Engineer: The target is a carrier domain-containing protein: MALTPHAAGRHRVRERRSATMSTAEEISTLLVANFGTDPLAIAPEVSLRHLRLDSLALEELRLIIEDRMGVDLDDVQLSSRDTVGRLVDLVHRKAAA

The starting antibody Fv, numbered sequentially along each chain, heavy (H:) and light (L:), is: VH: QVQLVQSGAEVKKPGSSVKVSCKASGGNFRRSLFSWVRQAPGQGLEWMGWIIPISGRTNYAQKFQGRVIITADESSNTAYMELNSLKSEDTAVYYCAKREKKKKKNSNSNRVGDDEIWGQGTMVTVSS VL: DIVLTQTPLSLPVSLGDQASISCRSSQSVLQSSGNSLLHWYLQKPGQSPKLLIYKISNRLSGVPDRFSGSGSGTDFTLKISRVEAEDLGVYFCSQEDPIFRETFGAGTKLELK

Predicted structure:
């Protein structure tokens, strides 16, 4: 299995993918699918700790996001105190680069 | 240079178990995903399961649930696949494959994804 | 489980021919994340499988541009514009879901006439 996480064909696809999921939707999907997170509990202001993601789970989450979304998070530190909204922002910026 | 070296060929009797090892040299063992895939002689590829060593989490194909145990030993950089209650139809080449976040190759090139590396395969023959 | 059906199972060619291999899935491989995680592998005789194309159409570095992948929904195609001797072997399509579970097609053997 080799997922090269890149990237949509066009800049427009990255910026305005109205027929595809937003970064927030993609992150929510990954949380539900991989960690069994209750989709109704996911909101921008909710901390990762509140979603019961401990430090090992956060390292796994980083791996999954990098693989599935084609981003490089090497220079990003994830903390259980980070909110879902901050995580989405960080990933969105890396995806837009 | 990342390499996966698997343990040698094995001949087993029906009803026994086999444990195949997959030693990784180089790369980041903890942040890898290790998959096991088998191939019966003259047949196609069949996914068995995976492990993510950093969390220890596993997932097994339904066909092998209850018979397969996949583990990882960080101290030796080795992943293992154990298949129990062997039958003749389990005769196959067993491959480990690793997906890892790739280090930047020459400079600041963005990592487009993980490099996928396969072991050389381990022939397991189950016969009376 | 998603079943991947490859056709043909055997594809005899002469060097220089164009080759086309079909992979049909039993249901859409478009994930809720927006990804279509449909991949193509080549296994040469006596070797482990090697990934050629990921996510329908993206060639890995080092894969010649004579290889191209296309498709959507349930129908996918790998094309080789001019077959060379190094291209002979068995081609597999694969798909994986959001939790990395994977299935493979049965394979298509590309061989000389």
């Amino acid at each position: 299995m080799a997922l090269t996480p890149h990237a949509a064909g066009r800049h427009r696809v990255r910026e305005r993918r109205s027929a595809t999921m937003s970064t927030a939707e993609e992150i929510s999907t990954l949380l539900v699918a991989n960690f069994g997170t209750d989709p109704l509990a996911i909101a921008p202001e909710v901390s990762l700790r509140h979603l019961r993601l401990d430090s090992l789970a956060l390292e796994e989450l980083r791996l999954i996001i990098e693989d599935r979304m084609g981003v490089d998070l090497d220079d990003v530190q994830l903390s259980s105190r980070d909110t879902v909204g901050r995580l989405v922002d960080l990933v969105h910026r890396k995806a837009a680069a | 240079q990342v390499q996966l070296v698997q343990s040698g060929a094995e001949v087993k009797k029906p009803g026994s178990s086999v444990k195949v090892s997959c030693k990784a040299s180089g790369g980041n063992f903890r942040r890898s995903l290790f998959s096991w895939v088998r191939q019966a002689p003259g047949q196609g590829l069949e996914w068995m399961g995976w492990i993510i060593p950093i969390s220890g989490r596993t997932n097994y194909a339904q066909k092998f649930q209850g018979r397969v145990i996949i583990t990882a030993d960080e101290s030796s950089n080795t992943a293992y696949m154990e298949l129990n209650s062997l039958k003749s139809e389990d005769t196959a080449v067993y491959y480990c494959a690793k997906r890892e976040k790739k280090k930047k190759k020459n400079s600041n090139s963005n990592r487009v994804g993980d490099d996928e590396i396969w072991g050389q395969g381990t022939m397991v023959t189950v016969s009376s | 489980d998603i079943v991947l059906t490859q056709t043909p199972l055997s594809l005899p060619v002469s060097l220089g021919d164009q080759a086309s291999i079909s992979c049909r899935s039993s249901q859409s491989v478009l994930q809720s994340s927006g990804n279509s995680l449909l991949h193509w592998y080549l296994q040469k005789p006596g070797q482990s499988p090697k990934l050629l194309i990921y996510k329908i159409s993206n060639r890995l570095s080092g894969v010649p541009d004579r290889f191209s992948g296309s498709g959507s929904g349930t129908d996918f195609t790998l094309k080789i514009s001019r077959v060379e001797a190094e291209d002979l072997g068995v081609y597999f399509c694969s798909q994986e879901d959001p939790i990395f579970r994977e299935t493979f097609g049965a394979g298509t053997k590309l061989e000389l006439k």

Analyst: All structures and outcomes here are computed predictions about the interface, not measurements.

Engineer: What does L:p.Pro98Gly do in CDR-L3?

Analyst: The proline only grazes target Ala33, Asn34 and Arg68. The mutation is predicted to improve binding, and this mutant becomes the parent sequence. Glycine makes little contact itself, but the pose shifts: H:Ile52 reaches target Leu63, while H:Asn110 pairs backbones with target Asp72 and rests against Lys94. Removing the rigid ring may let the antibody settle differently.

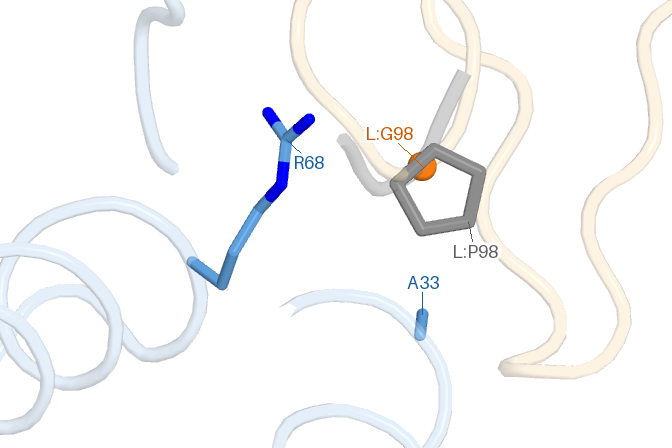
L:p.Pro98Gly is shown with the old residue gray, the new one orange, and target Ala33 and Arg68 blue. Dashes in these pictures mark polar contacts in a single prediction; a bond that most other predictions lack is treated as absent in the text.

Engineer: What about H:p.Arg31Lys in CDR-H1?

Analyst: The arginine forms salt bridges with target Glu66 and Asp74 but lies against the like-charged Arg62. Predicted binding is about the same, so the parent sequence stays. Lysine loses both bridges and remains near target Arg62, suggesting that those bridges bring little net benefit.

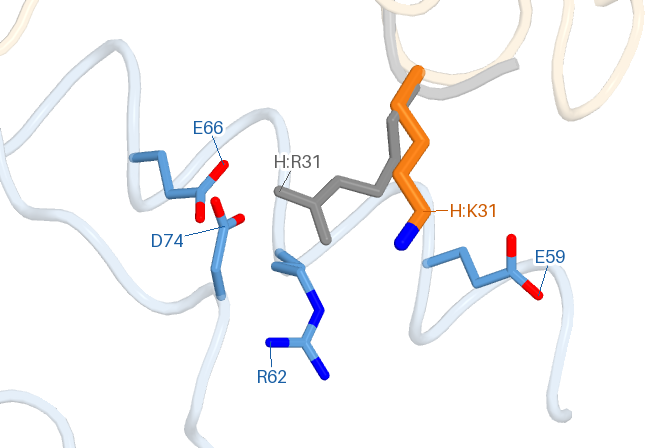
H:p.Arg31Lys is shown with target Glu59, Arg62, Glu66 and Asp74.

Engineer: And L:p.Ser32Met with L:p.Ile99Gln?

Analyst: L:Ser32 in CDR-L1 skims target Arg17, Met21 and Thr29, and L:Ile99 in CDR-L3 sits against target Ala33 and Asn34. The pair is computed to be neutral and is dropped. In a shifted pose, methionine makes only glancing contact, while glutamine trades packing for a hydrogen bond to the target's Ala33 backbone, perhaps an even exchange.

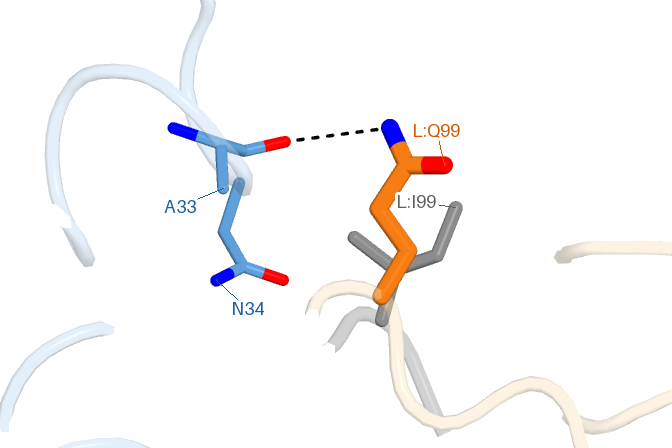
L:p.Ile99Gln is shown with target Ala33 and Asn34.

Engineer: Suppose H:p.Arg31Lys comes with H:p.Ile52Phe?

Analyst: H:Arg31 has the bridges just described, and H:Ile52 in CDR-H2 contacts target Glu60 and Leu63. This pair is predicted to stabilize the complex, and both mutations carry forward. The pose adjusts, phenylalanine additionally reaches target Ile64, lysine meets target Leu63, and H:Arg57 bonds to the target's Asn34 backbone. Since lysine alone is neutral, the larger ring covering a hydrophobic helix face is the likelier cause, although the two may cooperate.

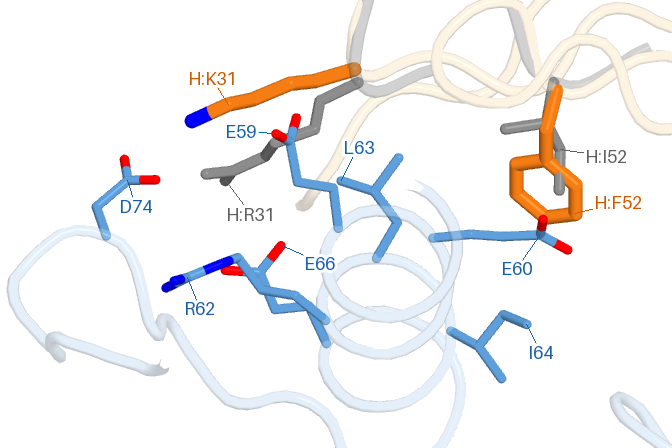
H:p.Arg31Lys and H:p.Ile52Phe are shown with target residues including Glu60, Leu63 and Ile64.

Engineer: How does H:p.Arg111Lys fare in CDR-H3?

Analyst: The arginine has no consistent target contact at this stage. Affinity is expected to hold steady, and the parent sequence is retained. Lysine touches target Ala95 and bonds to its backbone, contacts that apparently add little.

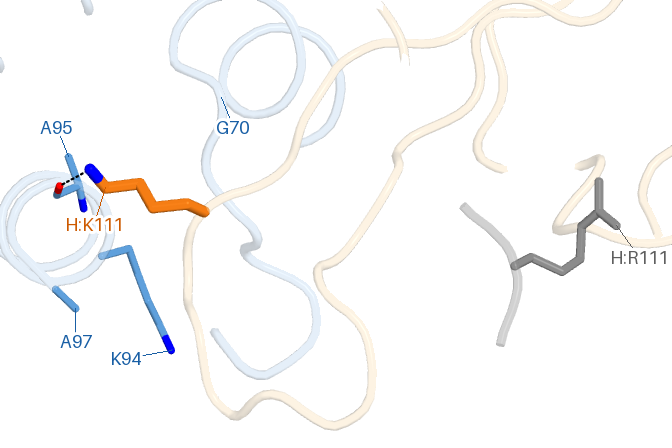
H:p.Arg111Lys is shown near target Gly70, Lys94, Ala95 and Ala97, with the old binder overlaid on the new pose.

Engineer: What of L:p.Ser33Ala plus L:p.Phe100Tyr?

Analyst: L:Ser33 in CDR-L1 touches target Glu26, and L:Phe100 in CDR-L3 nestles against target Ile64, Asp67 and Arg68. Computed stability hardly moves, so neither is kept. Tyrosine preserves that packing and hydrogen-bonds to target Asp67, while alanine's backbone bonds to target Glu26. These bonds may merely replace bonds to water.

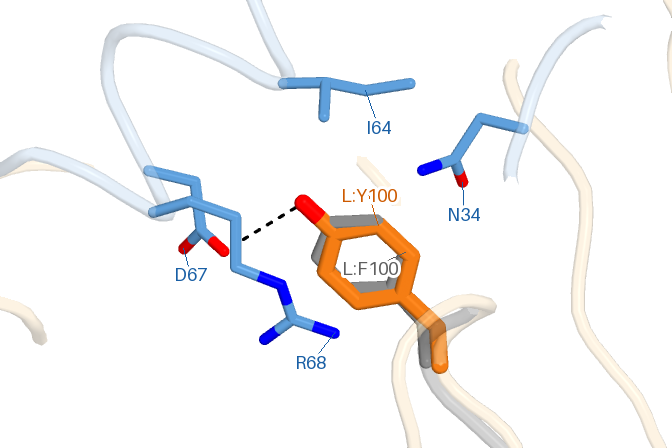
L:p.Phe100Tyr is shown with target Asn34, Ile64, Asp67 and Arg68.

Engineer: And H:p.Ile54Val with L:p.Ile99Ser?

Analyst: H:Ile54 in CDR-H2 lies against target Glu59 and Glu60, and L:Ile99 against target Ala33 and Asn34. Together the mutations are expected to enhance affinity, and both join the parent sequence. Valine adds contact with target Leu63, while serine only brushes its neighbors. H:Arg57 now meets target Phe35, and the L:Gly98 backbone bonds to target Asn34. Smaller side chains may allow a closer fit, but neither can be credited alone.

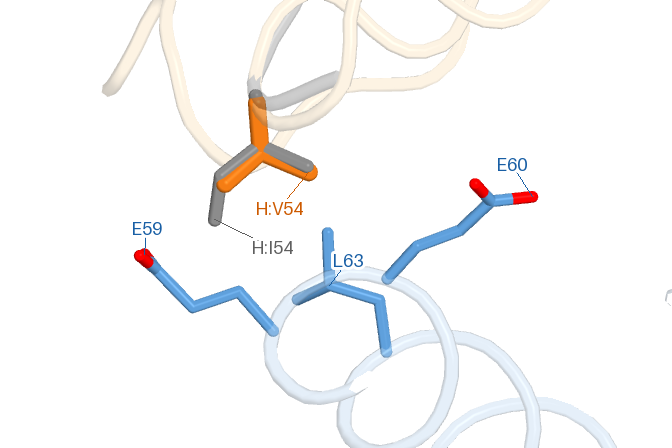
H:p.Ile54Val is shown with target Glu59, Glu60 and Leu63.

Engineer: What happens with H:p.Lys101Arg and L:p.Asp97Tyr?

Analyst: H:Lys101 in CDR-H3 forms salt bridges with target Glu66, Asp72 and Asp74, and the backbone of L:Asp97 in CDR-L3 bonds to target Arg68. The pair is predicted to destabilize the complex severely and is discarded. No reliable pose emerges. Arginine may fit the acidic cluster poorly, or tyrosine may crowd the loop while removing a useful charge.

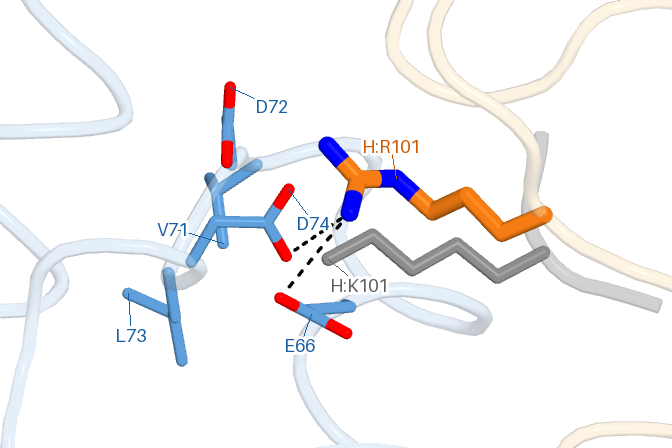
H:p.Lys101Arg is shown with target residues including Glu66, Asp72 and Asp74.

Engineer: How about L:p.Leu30Tyr with L:p.Asp97Glu?

Analyst: L:Leu30 in CDR-L1 lacks a steady partner, and L:Asp97 has that backbone bond. Predicted binding is essentially unchanged, so the parent sequence stands. The pose moves, tyrosine meets target Thr29, and L:Ser32 bonds to target Glu26 and Arg68. Glutamate retains both the charge and the backbone bond, which may be why it is tolerated.

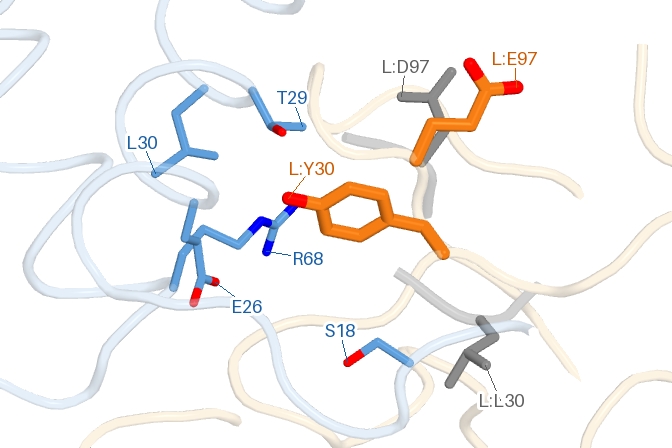
L:p.Leu30Tyr and L:p.Asp97Glu are shown with target residues including Glu26, Thr29 and Arg68.

Engineer: And L:p.Leu30His alone?

Analyst: Again the leucine has no stable contact to lose. This mutant is computed to be neutral and is set aside. Histidine just grazes target Thr29. As the pose shifts, L:Ser32 and L:Ser33 gain hydrogen bonds while H:Arg57 leaves target Phe35, changes that possibly cancel.

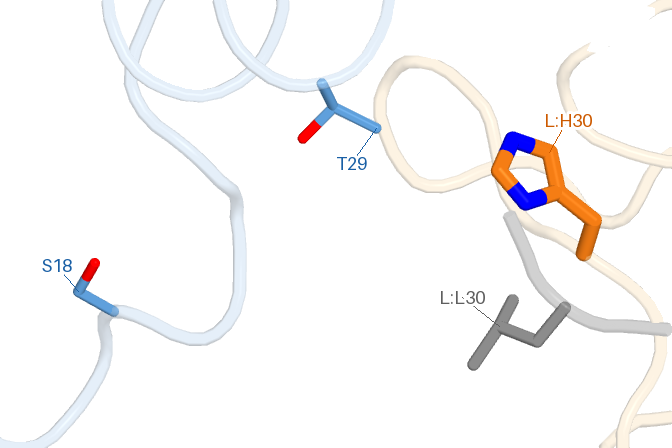
L:p.Leu30His is shown with target Ser18 and Thr29.

Engineer: What does L:p.Asn35Lys do in the same loop?

Analyst: The asparagine lightly touches target Arg68. No real change in affinity is expected, and asparagine stays. Lysine bonds to that arginine's backbone, but bringing positive charges together might offset the gain.

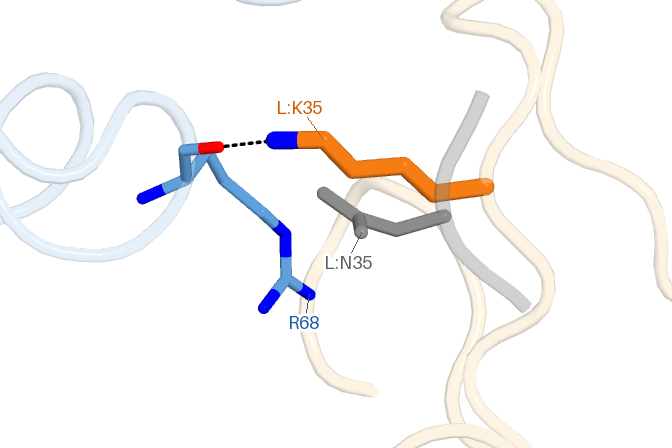
L:p.Asn35Lys is shown with target Arg68.

Engineer: What about H:p.Phe52Tyr with H:p.Arg99Leu?

Analyst: H:Phe52 covers target Glu60, Leu63 and Ile64, while H:Arg99 in CDR-H3 forms a salt bridge with target Asp67, close to Arg68. The mutant is computed to be strongly unfavorable and is rejected. Tyrosine keeps the ring's contacts, but leucine scarcely reaches target Asp67, the pose shifts, and H:Lys101 loses its bridge to target Asp72. Lost charge pairing is a plausible cause, though the added hydroxyl cannot be ruled out.

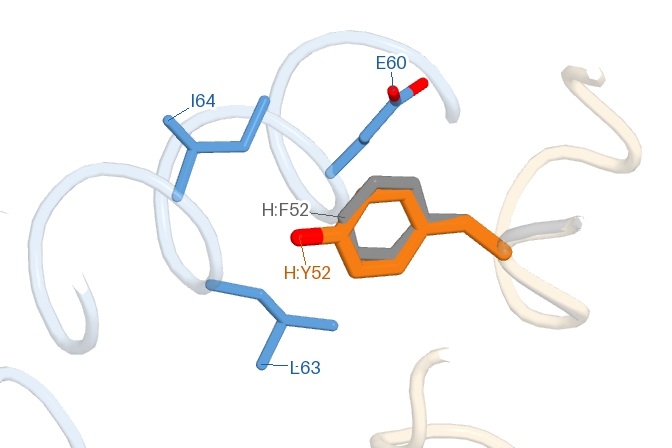
H:p.Phe52Tyr is shown with target Glu60, Leu63 and Ile64.

Engineer: And L:p.Phe100Asp?

Analyst: The ring rests on target Ile64, Asp67 and Arg68. This mutation is predicted to impair binding greatly, so phenylalanine remains. There is no trustworthy pose to inspect, but aspartate presumably gives up the packing that tyrosine preserves and puts negative charge beside target Asp67.

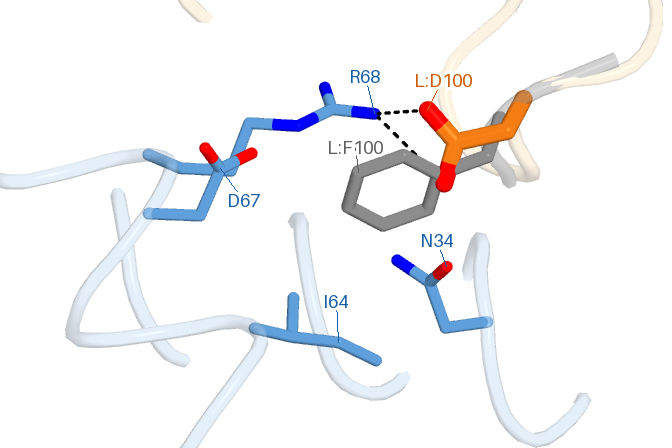
L:p.Phe100Asp is shown with target Asn34, Ile64, Asp67 and Arg68.

Engineer: How do H:p.Arg57Asp and L:p.Ser32Asp fare together?

Analyst: H:Arg57 in CDR-H2 bridges to target Glu60, touches Phe35 and bonds to the Asn34 backbone. L:Ser32 contacts target Met21. The pair is expected to reduce affinity sharply and is not kept. The antibody cannot be placed with confidence. Reversing the charge beside target Glu60 probably causes repulsion, although either aspartate could contribute.

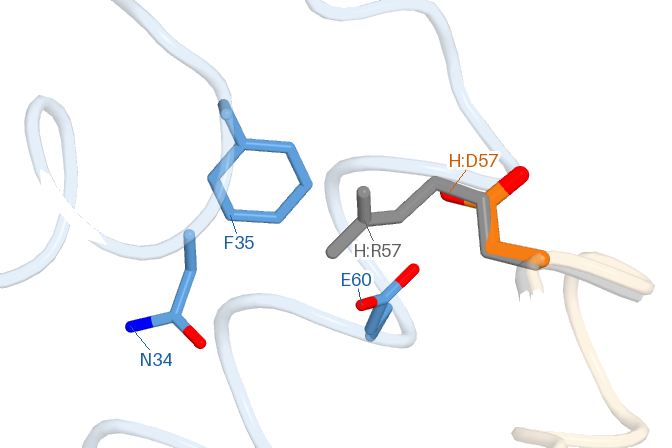
H:p.Arg57Asp is shown near target Asn34, Phe35 and Glu60, with the mutant overlaid on the earlier design's pose.

Engineer: What does L:p.Phe100Tyr do by itself?

Analyst: Phenylalanine still lies against target Ile64, Asp67 and Arg68. Modelled binding is comparable, leaving the parent sequence in place. Tyrosine keeps those contacts and bonds to target Asp67, while H:Phe52 loses touch with target Leu63. The ring seems to matter more than the hydroxyl.

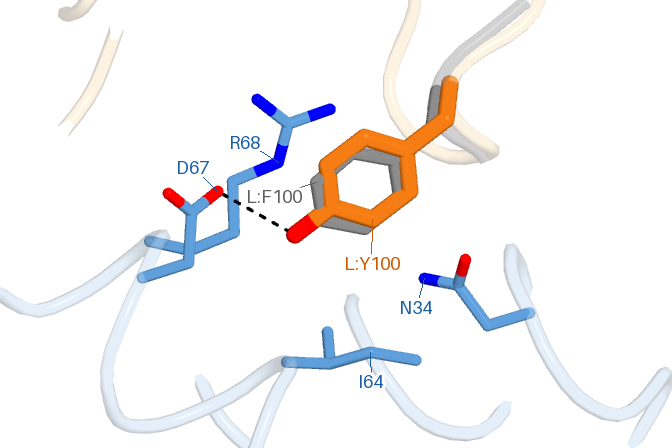
L:p.Phe100Tyr is shown beside target Asn34, Ile64, Asp67 and Arg68.

Engineer: And H:p.Asp114Ser with L:p.Leu60Tyr?

Analyst: Neither H:Asp114 in CDR-H3 nor L:Leu60 in CDR-L2 touches the target consistently. The pair is computed to be favorable and enters the parent sequence. Serine only brushes target Asp67, and tyrosine finds no steady partner, so their own contacts do not explain it. Elsewhere, H:Lys103 gains bridges to target Asp72 and Asp74, and H:Asn110 regains its backbone pairing with target Asp72. Removing a negative charge near an acidic surface may help, but the two mutations are not separated.

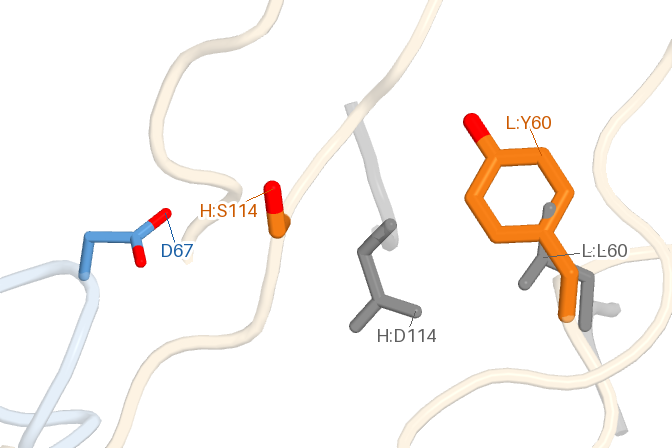
H:p.Asp114Ser and L:p.Leu60Tyr are shown with target Asp67, with the old binder overlaid on the new pose.

Engineer: What about H:p.Ser55Thr with L:p.Gly98Tyr?

Analyst: H:Ser55 in CDR-H2 touches target Leu56 and hydrogen-bonds to Glu60, and the L:Gly98 backbone bonds to target Asn34. Predicted stability is much the same, so neither is adopted. Those contacts survive, and tyrosine reaches target Thr29 and Leu30. Other light-chain contacts form, but H:Val54 loses target Leu63, perhaps balancing the gains.

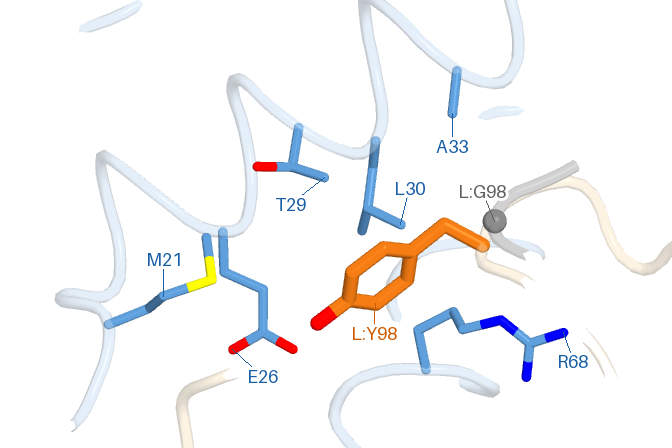
L:p.Gly98Tyr is shown with target residues including Thr29, Leu30 and Ala33.

Engineer: Which design is best overall?

Analyst: It carries H:p.Arg31Lys, H:p.Ile52Phe, H:p.Ile54Val, H:p.Asp114Ser, L:p.Leu60Tyr, L:p.Pro98Gly and L:p.Ile99Ser. Together they are predicted to improve binding greatly over the start, with a confidently modelled interface. Its sequence is: VH: QVQLVQSGAEVKKPGSSVKVSCKASGGNFRKSLFSWVRQAPGQGLEWMGWIFPVSGRTNYAQKFQGRVIITADESSNTAYMELNSLKSEDTAVYYCAKREKKKKKNSNSNRVGSDEIWGQGTMVTVSS VL: DIVLTQTPLSLPVSLGDQASISCRSSQSVLQSSGNSLLHWYLQKPGQSPKLLIYKISNRYSGVPDRFSGSGSGTDFTLKISRVEAEDLGVYFCSQEDGSFRETFGAGTKLELK

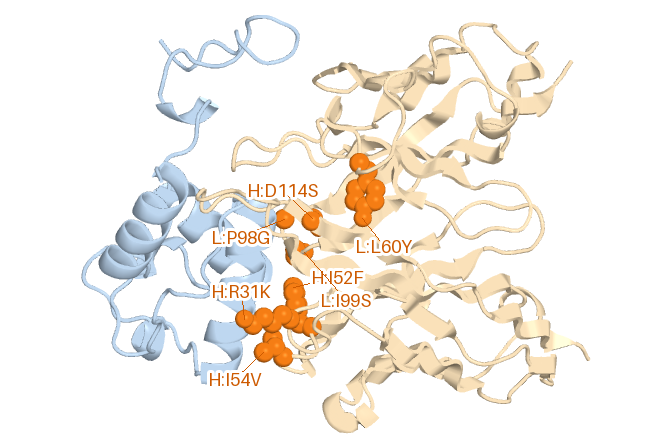
The whole final complex is shown with the target pale blue, the binder pale orange, and side chains that differ from the start as orange spheres.

Engineer: So what does this target want from a binder?

Analyst: The predictions favor aromatic rings on its hydrophobic patch, surrounded by positive charges that meet its acids. H:Phe52 covers target Leu63 and Ile64, with compact H:Val54 alongside, and L:Phe100 lies against target Ile64, Asp67 and Arg68, where tyrosine also serves. H:Arg57 and a small hydroxyl residue, H:Ser55, engage target Glu60. H:Arg99 pairs with target Asp67, and H:Lys101 and H:Lys103 with target Asp72 and Asp74. Target Arg68 instead takes an acidic partner, L:Glu96. Backbone bonds from H:Asn110, H:Val112, L:Asp97 and L:Gly98 round out the fit, with glycine preferred to proline at the last of these.

The predictions argue against replacing L:Phe100 with an acid. They also discourage disturbing H:Arg57, H:Arg99 or H:Lys101, although that evidence comes from paired mutations. Extra hydrogen bonds around the rim, especially from CDR-L1, bring little computed benefit.